The starting design is an antibody Fv modelled against the DUF3168 domain-containing protein from Thermosipho, with its loops lying across a target surface made mostly of β-strands. All structures and outcomes here reflect a computed view of the interface, and none is a laboratory measurement.

Starting design: VH: QVQLVQSGAEVKKPGASVKVSCKASGYTFTNFDINWMRQAPGQGLEWMGWIDTHNGEGTYADKFQGRVTFTLDTSISTAYMELSRLRSDDTAVYYCARMLTRGFRALSYWGQGTLVTVSS VL: DVVMTQSPLSLPVTLGQPASISCRSSQSLVDSYGYNLLHWYLQKPGQSPQLLIYLAFLRFSGVPDRFSGSGSGTDFTLKISRVEAEDVGVYYCMQGLQLPFTFGQGTKLEIK

Target: MFSQIQPLITGLQAYFDNVTLTNDKALQKPNNAVIFIDRVVPEYLTSSRIRKTCELAIMFSIDGTADTAYQTSDTKIADIESVLESTFSYYEIQEIQYSYVNNLHRLFVFVQFTIQWEE

Predicted structure:
């Protein structure tokens, strides 16, 4: 399972300063990304072919005014999509949530998506 | 966009059963679990459990174990809650809600509610 | 079960003034990944609940910026910087860490 996610982590490191699987202060700094692996669901296509669907999310933050941070988020989402497209034969973005936190002067972005692979 | 539409109000006698539907739209139904809550008149919210929309496995609060069953029809993006052996203190508005993620368990979108009245 | 205790239970507020609601849990709500699994909901009169704040401090999409959340561990606060007429309703905190998920008793916000 991790070997299937490692190319995503590696690809995102071209666009984020740090990519982690834990909230260990990563969200305290802008331009860091935290990957949350929600679950992996197997589907048996045949006795010897298994499709796995991984439900994931990426949370990252951007310093700035609301206007500039939202504009930057478009770039970051496009960067994430570029990595997903080059890494997986199937992905689907499910939802994107935005939360601007005034006292931090920071936009938090939560991208929920799925990937699939066969084993 | 994301919508959860529930079935209409029900009036039942003690000892009967009720089945409430929750039809989802605007997202991929099997990617997000459905929770069930209830609210007795003038009271707060009570979590009843959730159903895994991919595999149909229900998780139930102990209080309701044995009386409530969660089911799905994924072909029409619909979750169901059936409560049996109804008592007068089961009179409540019943809500379905979608989780944001399984990991965070926030209830991001709610149905409009279904009033179930249990009276003799 | 995790007990969620809100205060105050009744909160009359003058339009345009700030409001603050406290939520305390009987045990820490920090999960193994460091997230506070504490969420805030508003139930306006005659409506279903709606998510306001998740993970203690993140506003859900479409929630006005006058709402903010803070706190960690066992103590959490929801603040409204300037109360508007549409903010009337019952506010609930909810923990999502341990089954069964539990709600606070609710705080009824009214315009006085």
């Amino acid at each position: 399972m991790f070997s299937q996610i490692q190319p995503l982590i590696t690809g995102l490191q071209a666009y984020f300063d740090n990519v982690t699987l834990t909230n260990d202060k990563a969200l305290q700094k802008p331009n860091n990304a935290v990957i949350f692996i929600d679950r992996v669901v197997p589907e048996y296509l045949t006795s010897s072919r298994i499709r796995k669907t991984c439900e994931l999310a990426i949370m990252f933050s951007i310093d700035g005014t609301a206007d500039t941070a939202y504009q930057t988020s478009d770039t970051k989402i496009a960067d994430i999509e570029s990595v997903l497209e080059s890494t997986f034969s199937y992905y689907e973005i499910q939802e994107i949530q935005y939360s601007y936190v005034n006292n931090l002067h920071r936009l938090f972005v939560f991208v929920q998506f799925t990937i699939q692979w066969e084993e | 966009q994301v919508q959860l539409v529930q079935s209409g109000a029900e009036v039942k006698k003690p000892g009967a059963s009720v089945k409430v539907s929750c039809k989802a739209s605007g997202y991929t139904f099997t990617n997000f679990d459905i929770n069930w809550m209830r609210q007795a008149p003038g009271q707060g919210l009570e979590w009843m459990g959730w159903i895994d929309t991919h595999n149909g496995e229900g998780t139930y609060a102990d209080k309701f174990q044995g009386r409530v069953t969660f089911t799905l029809d994924t072909s029409i993006s619909t979750a169901y809650m059936e409560l049996s052996r109804l008592r007068s203190d089961d009179t409540a508005v019943y809500y379905c809600a979608r989780m944001l993620t399984r990991g965070f368990r926030a209830l991001s979108y709610w149905g409009q509610g279904t009033l179930v009245t249990v009276s003799s | 079960d995790v007990v969620m205790t809100q205060s105050p239970l009744s909160l009359p507020v003058t339009l345009g003034q700030p409001a603050s609601i406290s939520c305390r849990s009987s045990q820490s709500l920090v999960d193994s990944y460091g997230y506070n699994l504490l969420h805030w909901y508003l139930q306006k009169p005659g409506q279903s609940p709606q998510l306001l704040i998740y993970l203690a401090f993140l506003r859900f999409s479409g929630v006005p910026d006058r709402f903010s959340g803070s706190g960690s561990g066992t103590d959490f606060t929801l603040k409204i910087s300037r109360v508007e007429a549409e903010d009337v309703g019952v506010y609930y905190c909810m923990q999502g860490l341990q089954l069964p998920f539990t709600f606070g008793q609710g705080t009824k916000l009214e315009i006085k």

Numbering is sequential along each chain, and binder residues are marked VH or VL. VH CDR3 covers target Phe36 and Phe110 and reaches Asp38, Arg39 and Glu95. VH CDR1 meets target Gln94, and VH CDR2 meets Arg39 and Val41. VL CDR1 sits by target Asn23, while VL CDR2 follows the target strand from Gln97 to Val101. Each candidate is compared with the parent, the best design so far.

The first candidate carries VL Tyr35His, at a CDR1 tyrosine resting against target Asn23. It is a poorer predicted binder. The histidine contacts target Phe36 instead, and VH Arg102 loses its backbone hydrogen bond to target Asp38. The smaller ring may fill this edge less well.

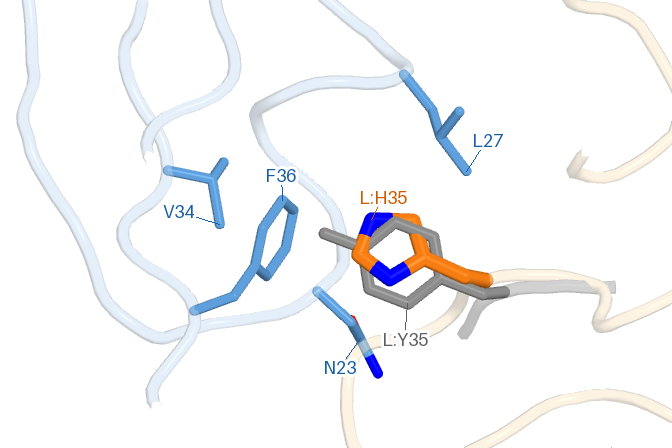
VL Tyr35His, with the old side chain gray, the new one orange, and target Asn23, Leu27, Val34 and Phe36 blue. Here and below, any dashes link polar atoms that lie close in one sampled model; only those that persist from model to model count as bonds in the text.

VH Arg98Tyr replaces a CDR3 arginine that forms a salt bridge with target Glu95. Predicted affinity is far lower. The binder can no longer be placed reliably, plausibly because a neutral ring cannot supply the charge pairing that anchors it.

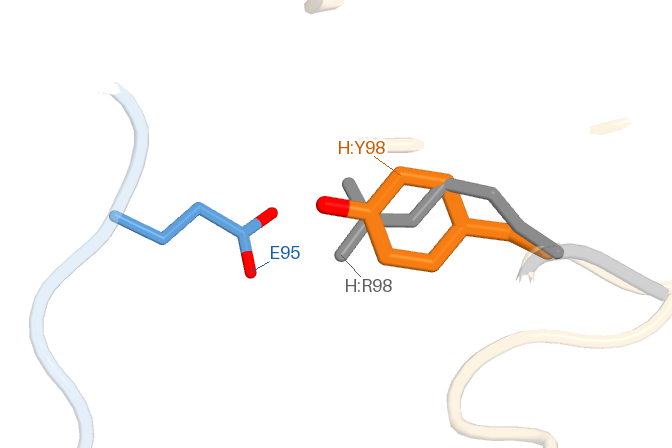
VH Arg98Tyr, overlaid on the parent's pose, beside target Glu95.

VH Thr30Ser trims a CDR1 residue that only grazes target Arg39 and Glu55. The modelled interface holds level. Serine makes no lasting contact, suggesting that the lost methyl group contributes little.

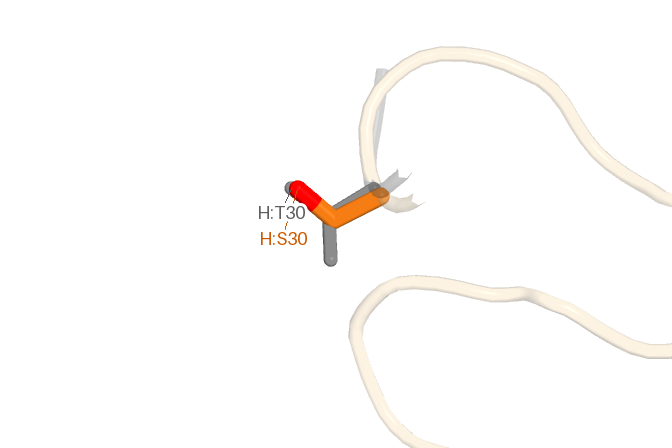
VH Thr30Ser, with no target residue near enough to draw.

VH Arg102Ile changes a CDR3 residue that lies against target Asp38 and Arg39 and hydrogen-bonds to Asp38 through its backbone, with its positive charge close to that of Arg39. The candidate underperforms severely in silico. No dependable binding arrangement emerges, so any relief of charge repulsion seems outweighed by losing the arginine.

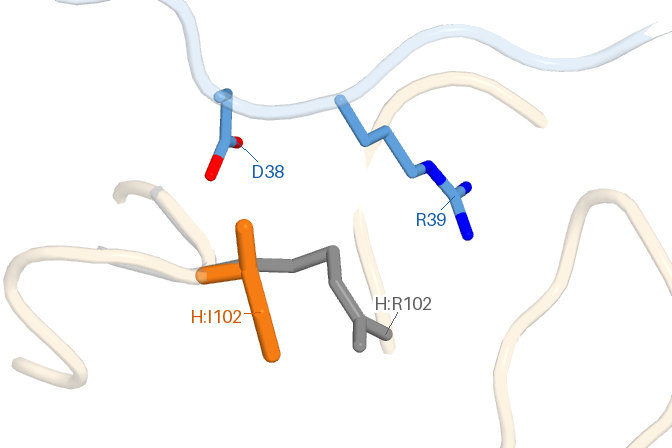
VH Arg102Ile, overlaid on the parent's pose, with target Asp38 and Arg39.

VH Thr30Glu puts an acid where threonine brushes target Arg39 and Glu55. Predicted affinity is about the same. The glutamate finds no steady partner, even with target Arg39 in the vicinity, which fits a peripheral side chain.

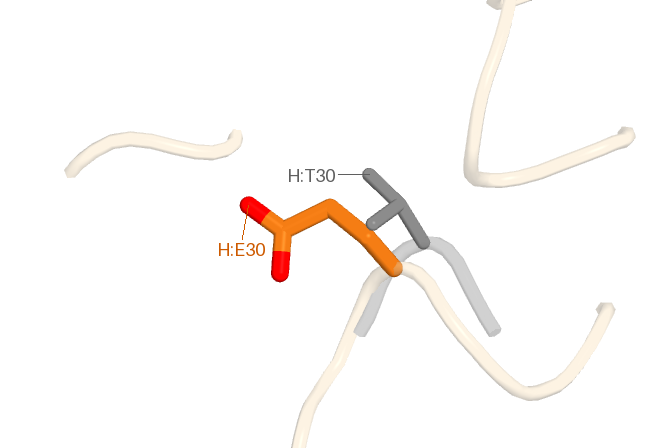
VH Thr30Glu, with no target residue within drawing range.

VH Arg102Gln substitutes a neutral, polar side chain for the arginine beside target Asp38 and Arg39. The edit is predicted to impair binding greatly. As with isoleucine, the binder's placement is uncertain. Polarity alone appears insufficient, and arginine's reach or its charge near target Asp38 may be what matters.

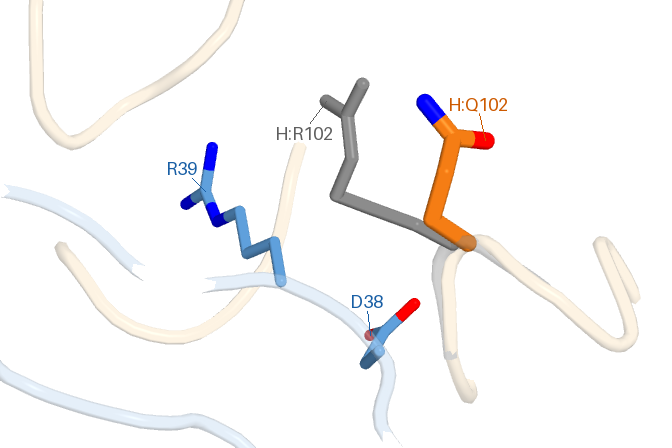
VH Arg102Gln, superimposed on the parent's pose, with target Asp38 and Arg39.

VH Asp33Pro removes a CDR1 acid in marginal contact with target Arg39. The candidate matches the parent in silico. Proline has no stable contact, but VH Asn31 now meets target Glu55, VL Tyr33 meets target Thr22, and VL Tyr35 shifts from target Asn23 to Asp24. These rearrangements apparently bring no net gain.

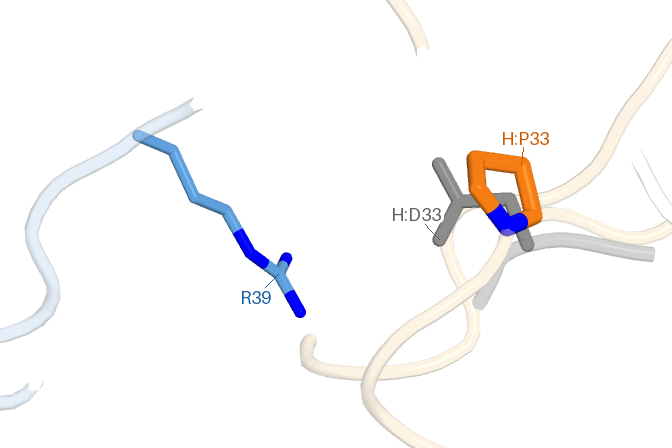
VH Asp33Pro near target Arg39.

VH Asn31Val exchanges a CDR1 amide, hydrogen-bonded to target Gln94, for a branched nonpolar group. The modelled interface improves. Valine nestles against target Glu55 and Gln94, and its backbone hydrogen-bonds to Arg39. VH Phe32 gains contact with target Gln112, although VH Arg102 loses its packing with target Arg39 and VH Gly103 its backbone bond to target Asp38. A closer fit of CDR1 probably outweighs those losses. This candidate becomes the parent.

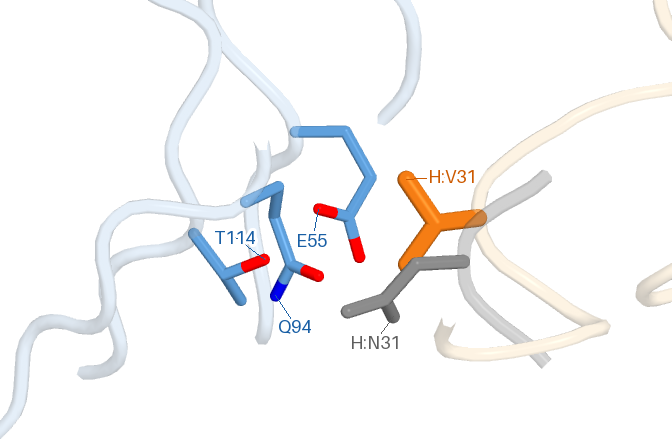
VH Asn31Val among target Glu55, Gln94 and Thr114.

VL Tyr33Arg alters a CDR1 ring that, in this parent, leans on target Thr22. Predicted binding is essentially unchanged. The arginine's main chain hydrogen-bonds to that of target Asp24, perhaps offsetting the lost ring contact.

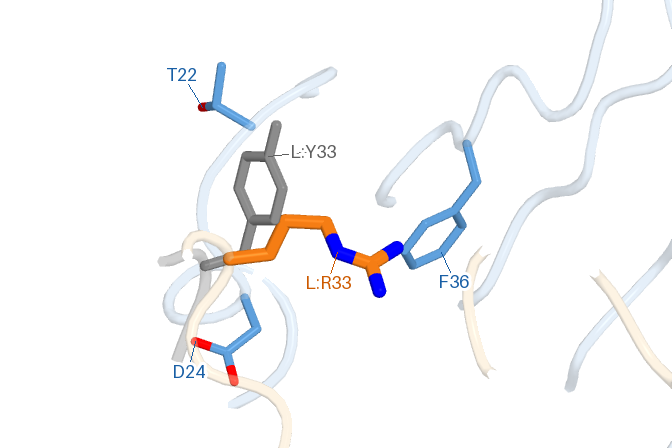
VL Tyr33Arg with target Thr22, Asp24 and Phe36.

VH Asp33Glu lengthens an acid that now forms a salt bridge with target Arg39. The result is a comparable predicted binder. Glutamate keeps the bridge, so the pairing seems to tolerate either length.

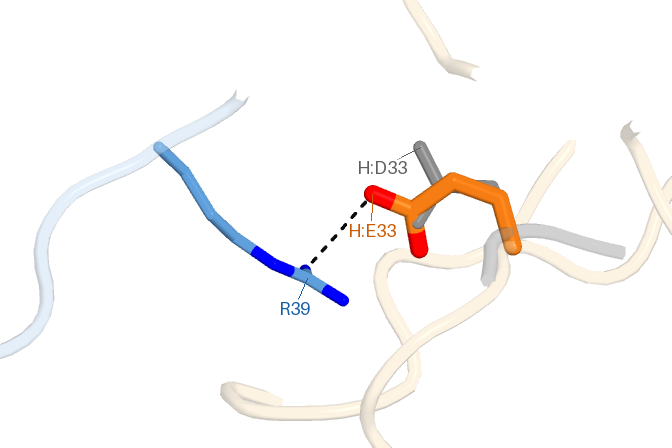
VH Asp33Glu beside target Arg39.

VH Leu100Lys introduces a charge at a CDR3 leucine that touches target Phe110 and makes a backbone hydrogen bond to target Gln112. Predicted affinity is lower. Lysine still touches Phe110 but lacks the hydrogen bond. VH Phe104 and VL Leu58 both lose target Met59, even as VH Arg102 and VH Gly103 recover their earlier contacts. A charged tip probably suits this largely nonpolar patch poorly.

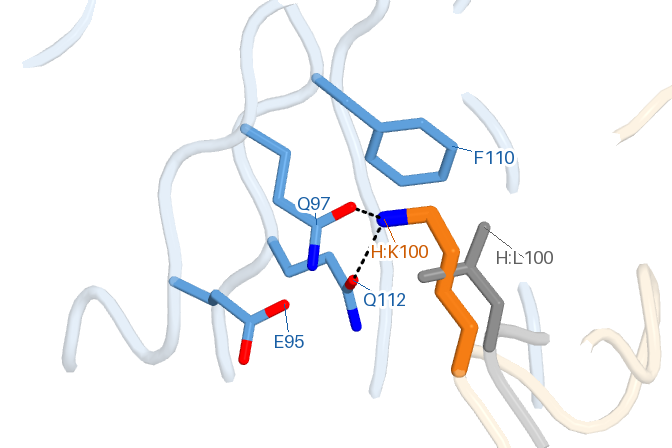
VH Leu100Lys with target Glu95, Gln97, Phe110 and Gln112.

VH Arg98His places an imidazole where arginine pairs with target Glu95. The modelled interface deteriorates sharply. Histidine scarcely reaches Glu95, and new hydrogen bonds from VH Thr101 to target Asp38 and from the VL Ser61 backbone to target Gln97 do not compensate. Together with the tyrosine result, this suggests a need for a long, positively charged side chain.

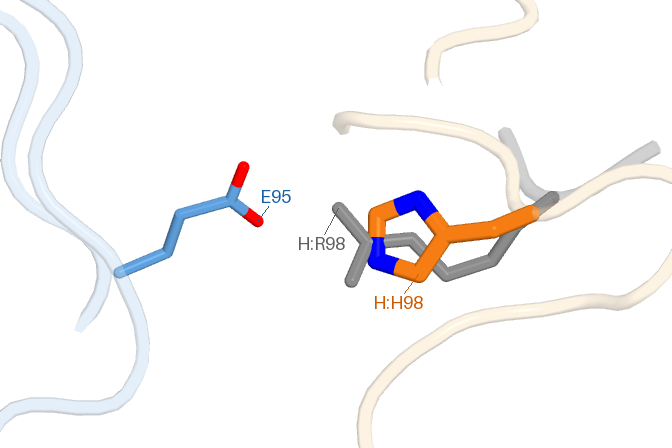
VH Arg98His near target Glu95.

VH His54Arg changes the CDR2 residue lying on target Val41. In silico, the candidate performs on a par with the parent. Arginine keeps that contact, and its charge brings no evident benefit.

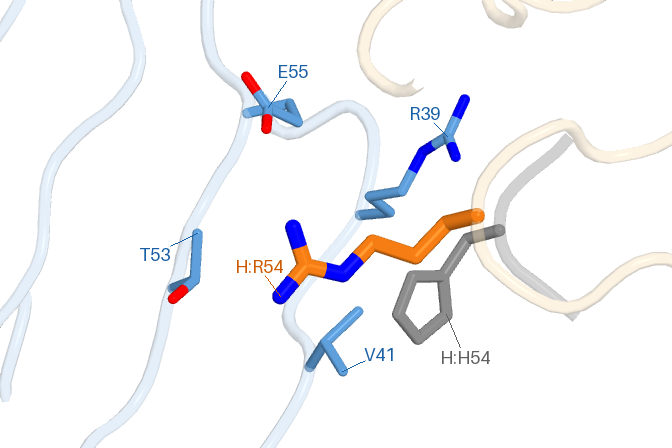
VH His54Arg with target Arg39, Val41, Thr53 and Glu55.

VH His54Tyr swaps the same histidine on target Val41 for a larger ring. Predicted affinity hardly moves. Tyrosine also rests on Val41, which seems to accept quite different side chains of sufficient size.

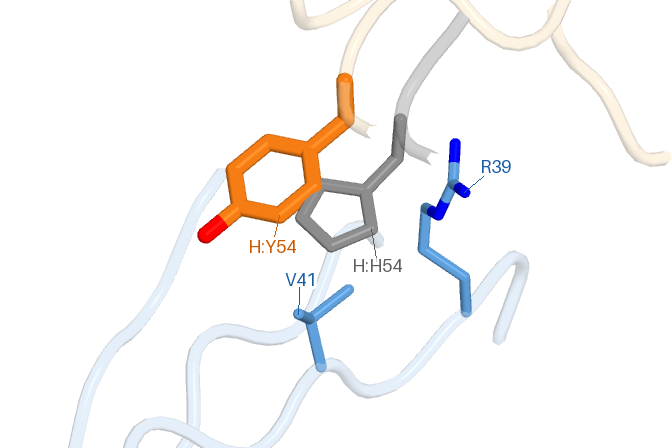
VH His54Tyr with target Arg39 and Val41.

VH Phe32Val shrinks a CDR1 residue pressed against target Gln112. The candidate underperforms in silico. Valine only skims Gln112, VH Val31 and VH Asp33 lose their bonds to target Arg39, and VH Leu100 loses its backbone bond to Gln112. Contacts gained by VH Arg102 and VL Ser61 do not make up the difference. The ring likely braces its neighbours as well as touching the target.

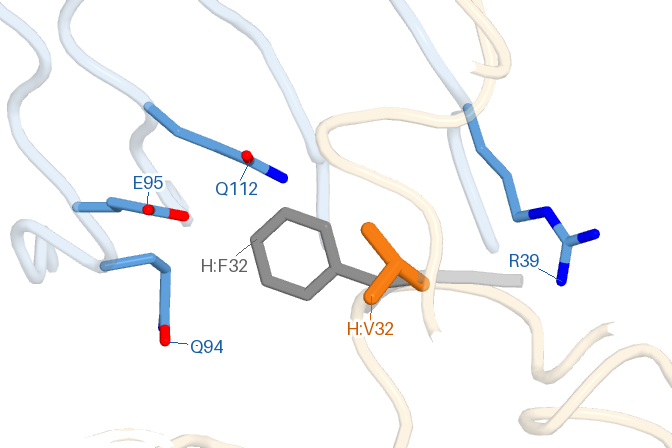
VH Phe32Val with target Arg39, Gln94, Glu95 and Gln112.

VL Arg59Pro replaces a CDR2 arginine whose backbone hydrogen-bonds to target Ser99 and whose side chain bonds to the backbone of target Tyr100. The edit is predicted to improve binding. Proline retains only the Ser99 bond, so the contacts do not explain the gain, though its rigid ring may steady the loop. The edit is carried forward.

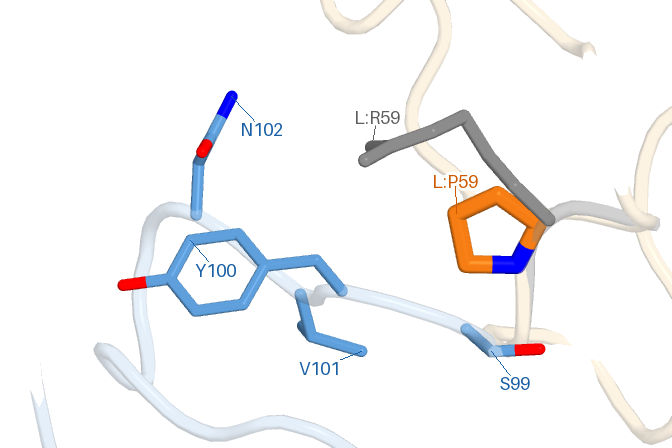
VL Arg59Pro alongside target Ser99, Tyr100, Val101 and Asn102.

VH Gly103Asn adds a side chain at a CDR3 position in faint contact with target Asp38. Predicted affinity is higher. Asparagine lies against target Phe36 and hydrogen-bonds to the backbone of target Ile37. Elsewhere, VL Tyr35 settles against target Thr22 and bonds to its backbone, and VL Ser61 bonds to target Gln97. The amide probably fills unused space while pairing with an available main-chain group. This edit is also kept.

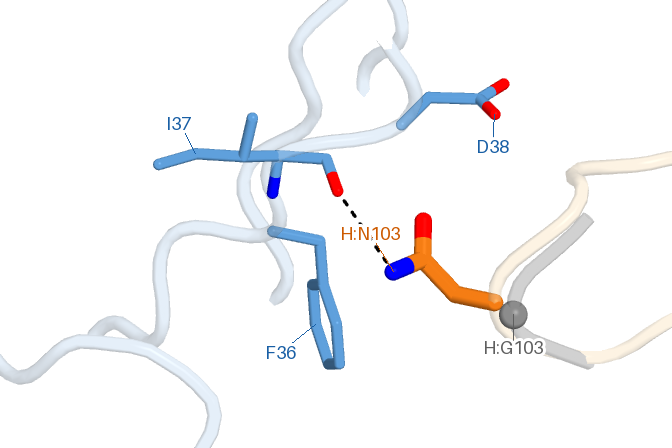
VH Gly103Asn with target Phe36, Ile37 and Asp38.

The best design overall combines VH Asn31Val, VL Arg59Pro and VH Gly103Asn. It is a far better predicted binder than the start, and its interface is modelled with confidence.

Final design: VH: QVQLVQSGAEVKKPGASVKVSCKASGYTFTVFDINWMRQAPGQGLEWMGWIDTHNGEGTYADKFQGRVTFTLDTSISTAYMELSRLRSDDTAVYYCARMLTRNFRALSYWGQGTLVTVSS VL: DVVMTQSPLSLPVTLGQPASISCRSSQSLVDSYGYNLLHWYLQKPGQSPQLLIYLAFLPFSGVPDRFSGSGSGTDFTLKISRVEAEDVGVYYCMQGLQLPFTFGQGTKLEIK

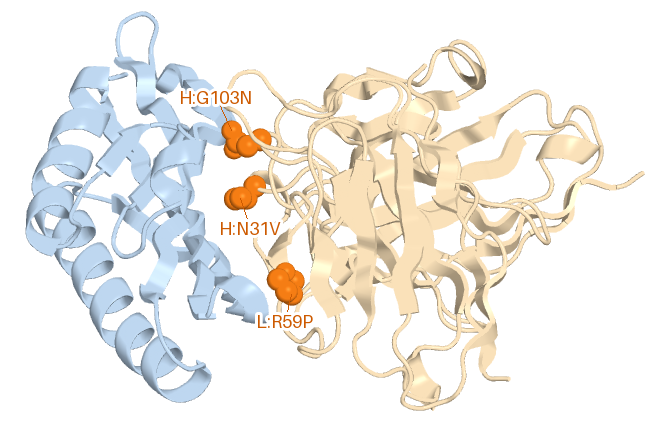
The final complex, with the target pale blue, the binder pale orange, and side chains that differ from the start as orange spheres.

Against this target, the predictions favor a nonpolar centre flanked by specific polar contacts. VH Leu100, VH Phe104, VL Phe57 and VL Leu58 together cover target Phe36, Met59, Phe108 and Phe110. Arginine is strongly preferred at VH 98, opposite target Glu95, and at VH 102, beside target Asp38. VH Asp33 and VH Asp52 pair with target Arg39, although VH 33 tolerates change. The models also favor a compact nonpolar residue at VH 31, aromatic bulk at VH 32 and VL 35, a small amide at VH 103 and proline at VL 59. VH 30, VH 54 and VL 33 accept the alternatives tried. The changes to avoid, on these predictions, are replacing either of those arginines, putting a positive charge at VH 100, and shrinking the rings at VH 32 or VL 35.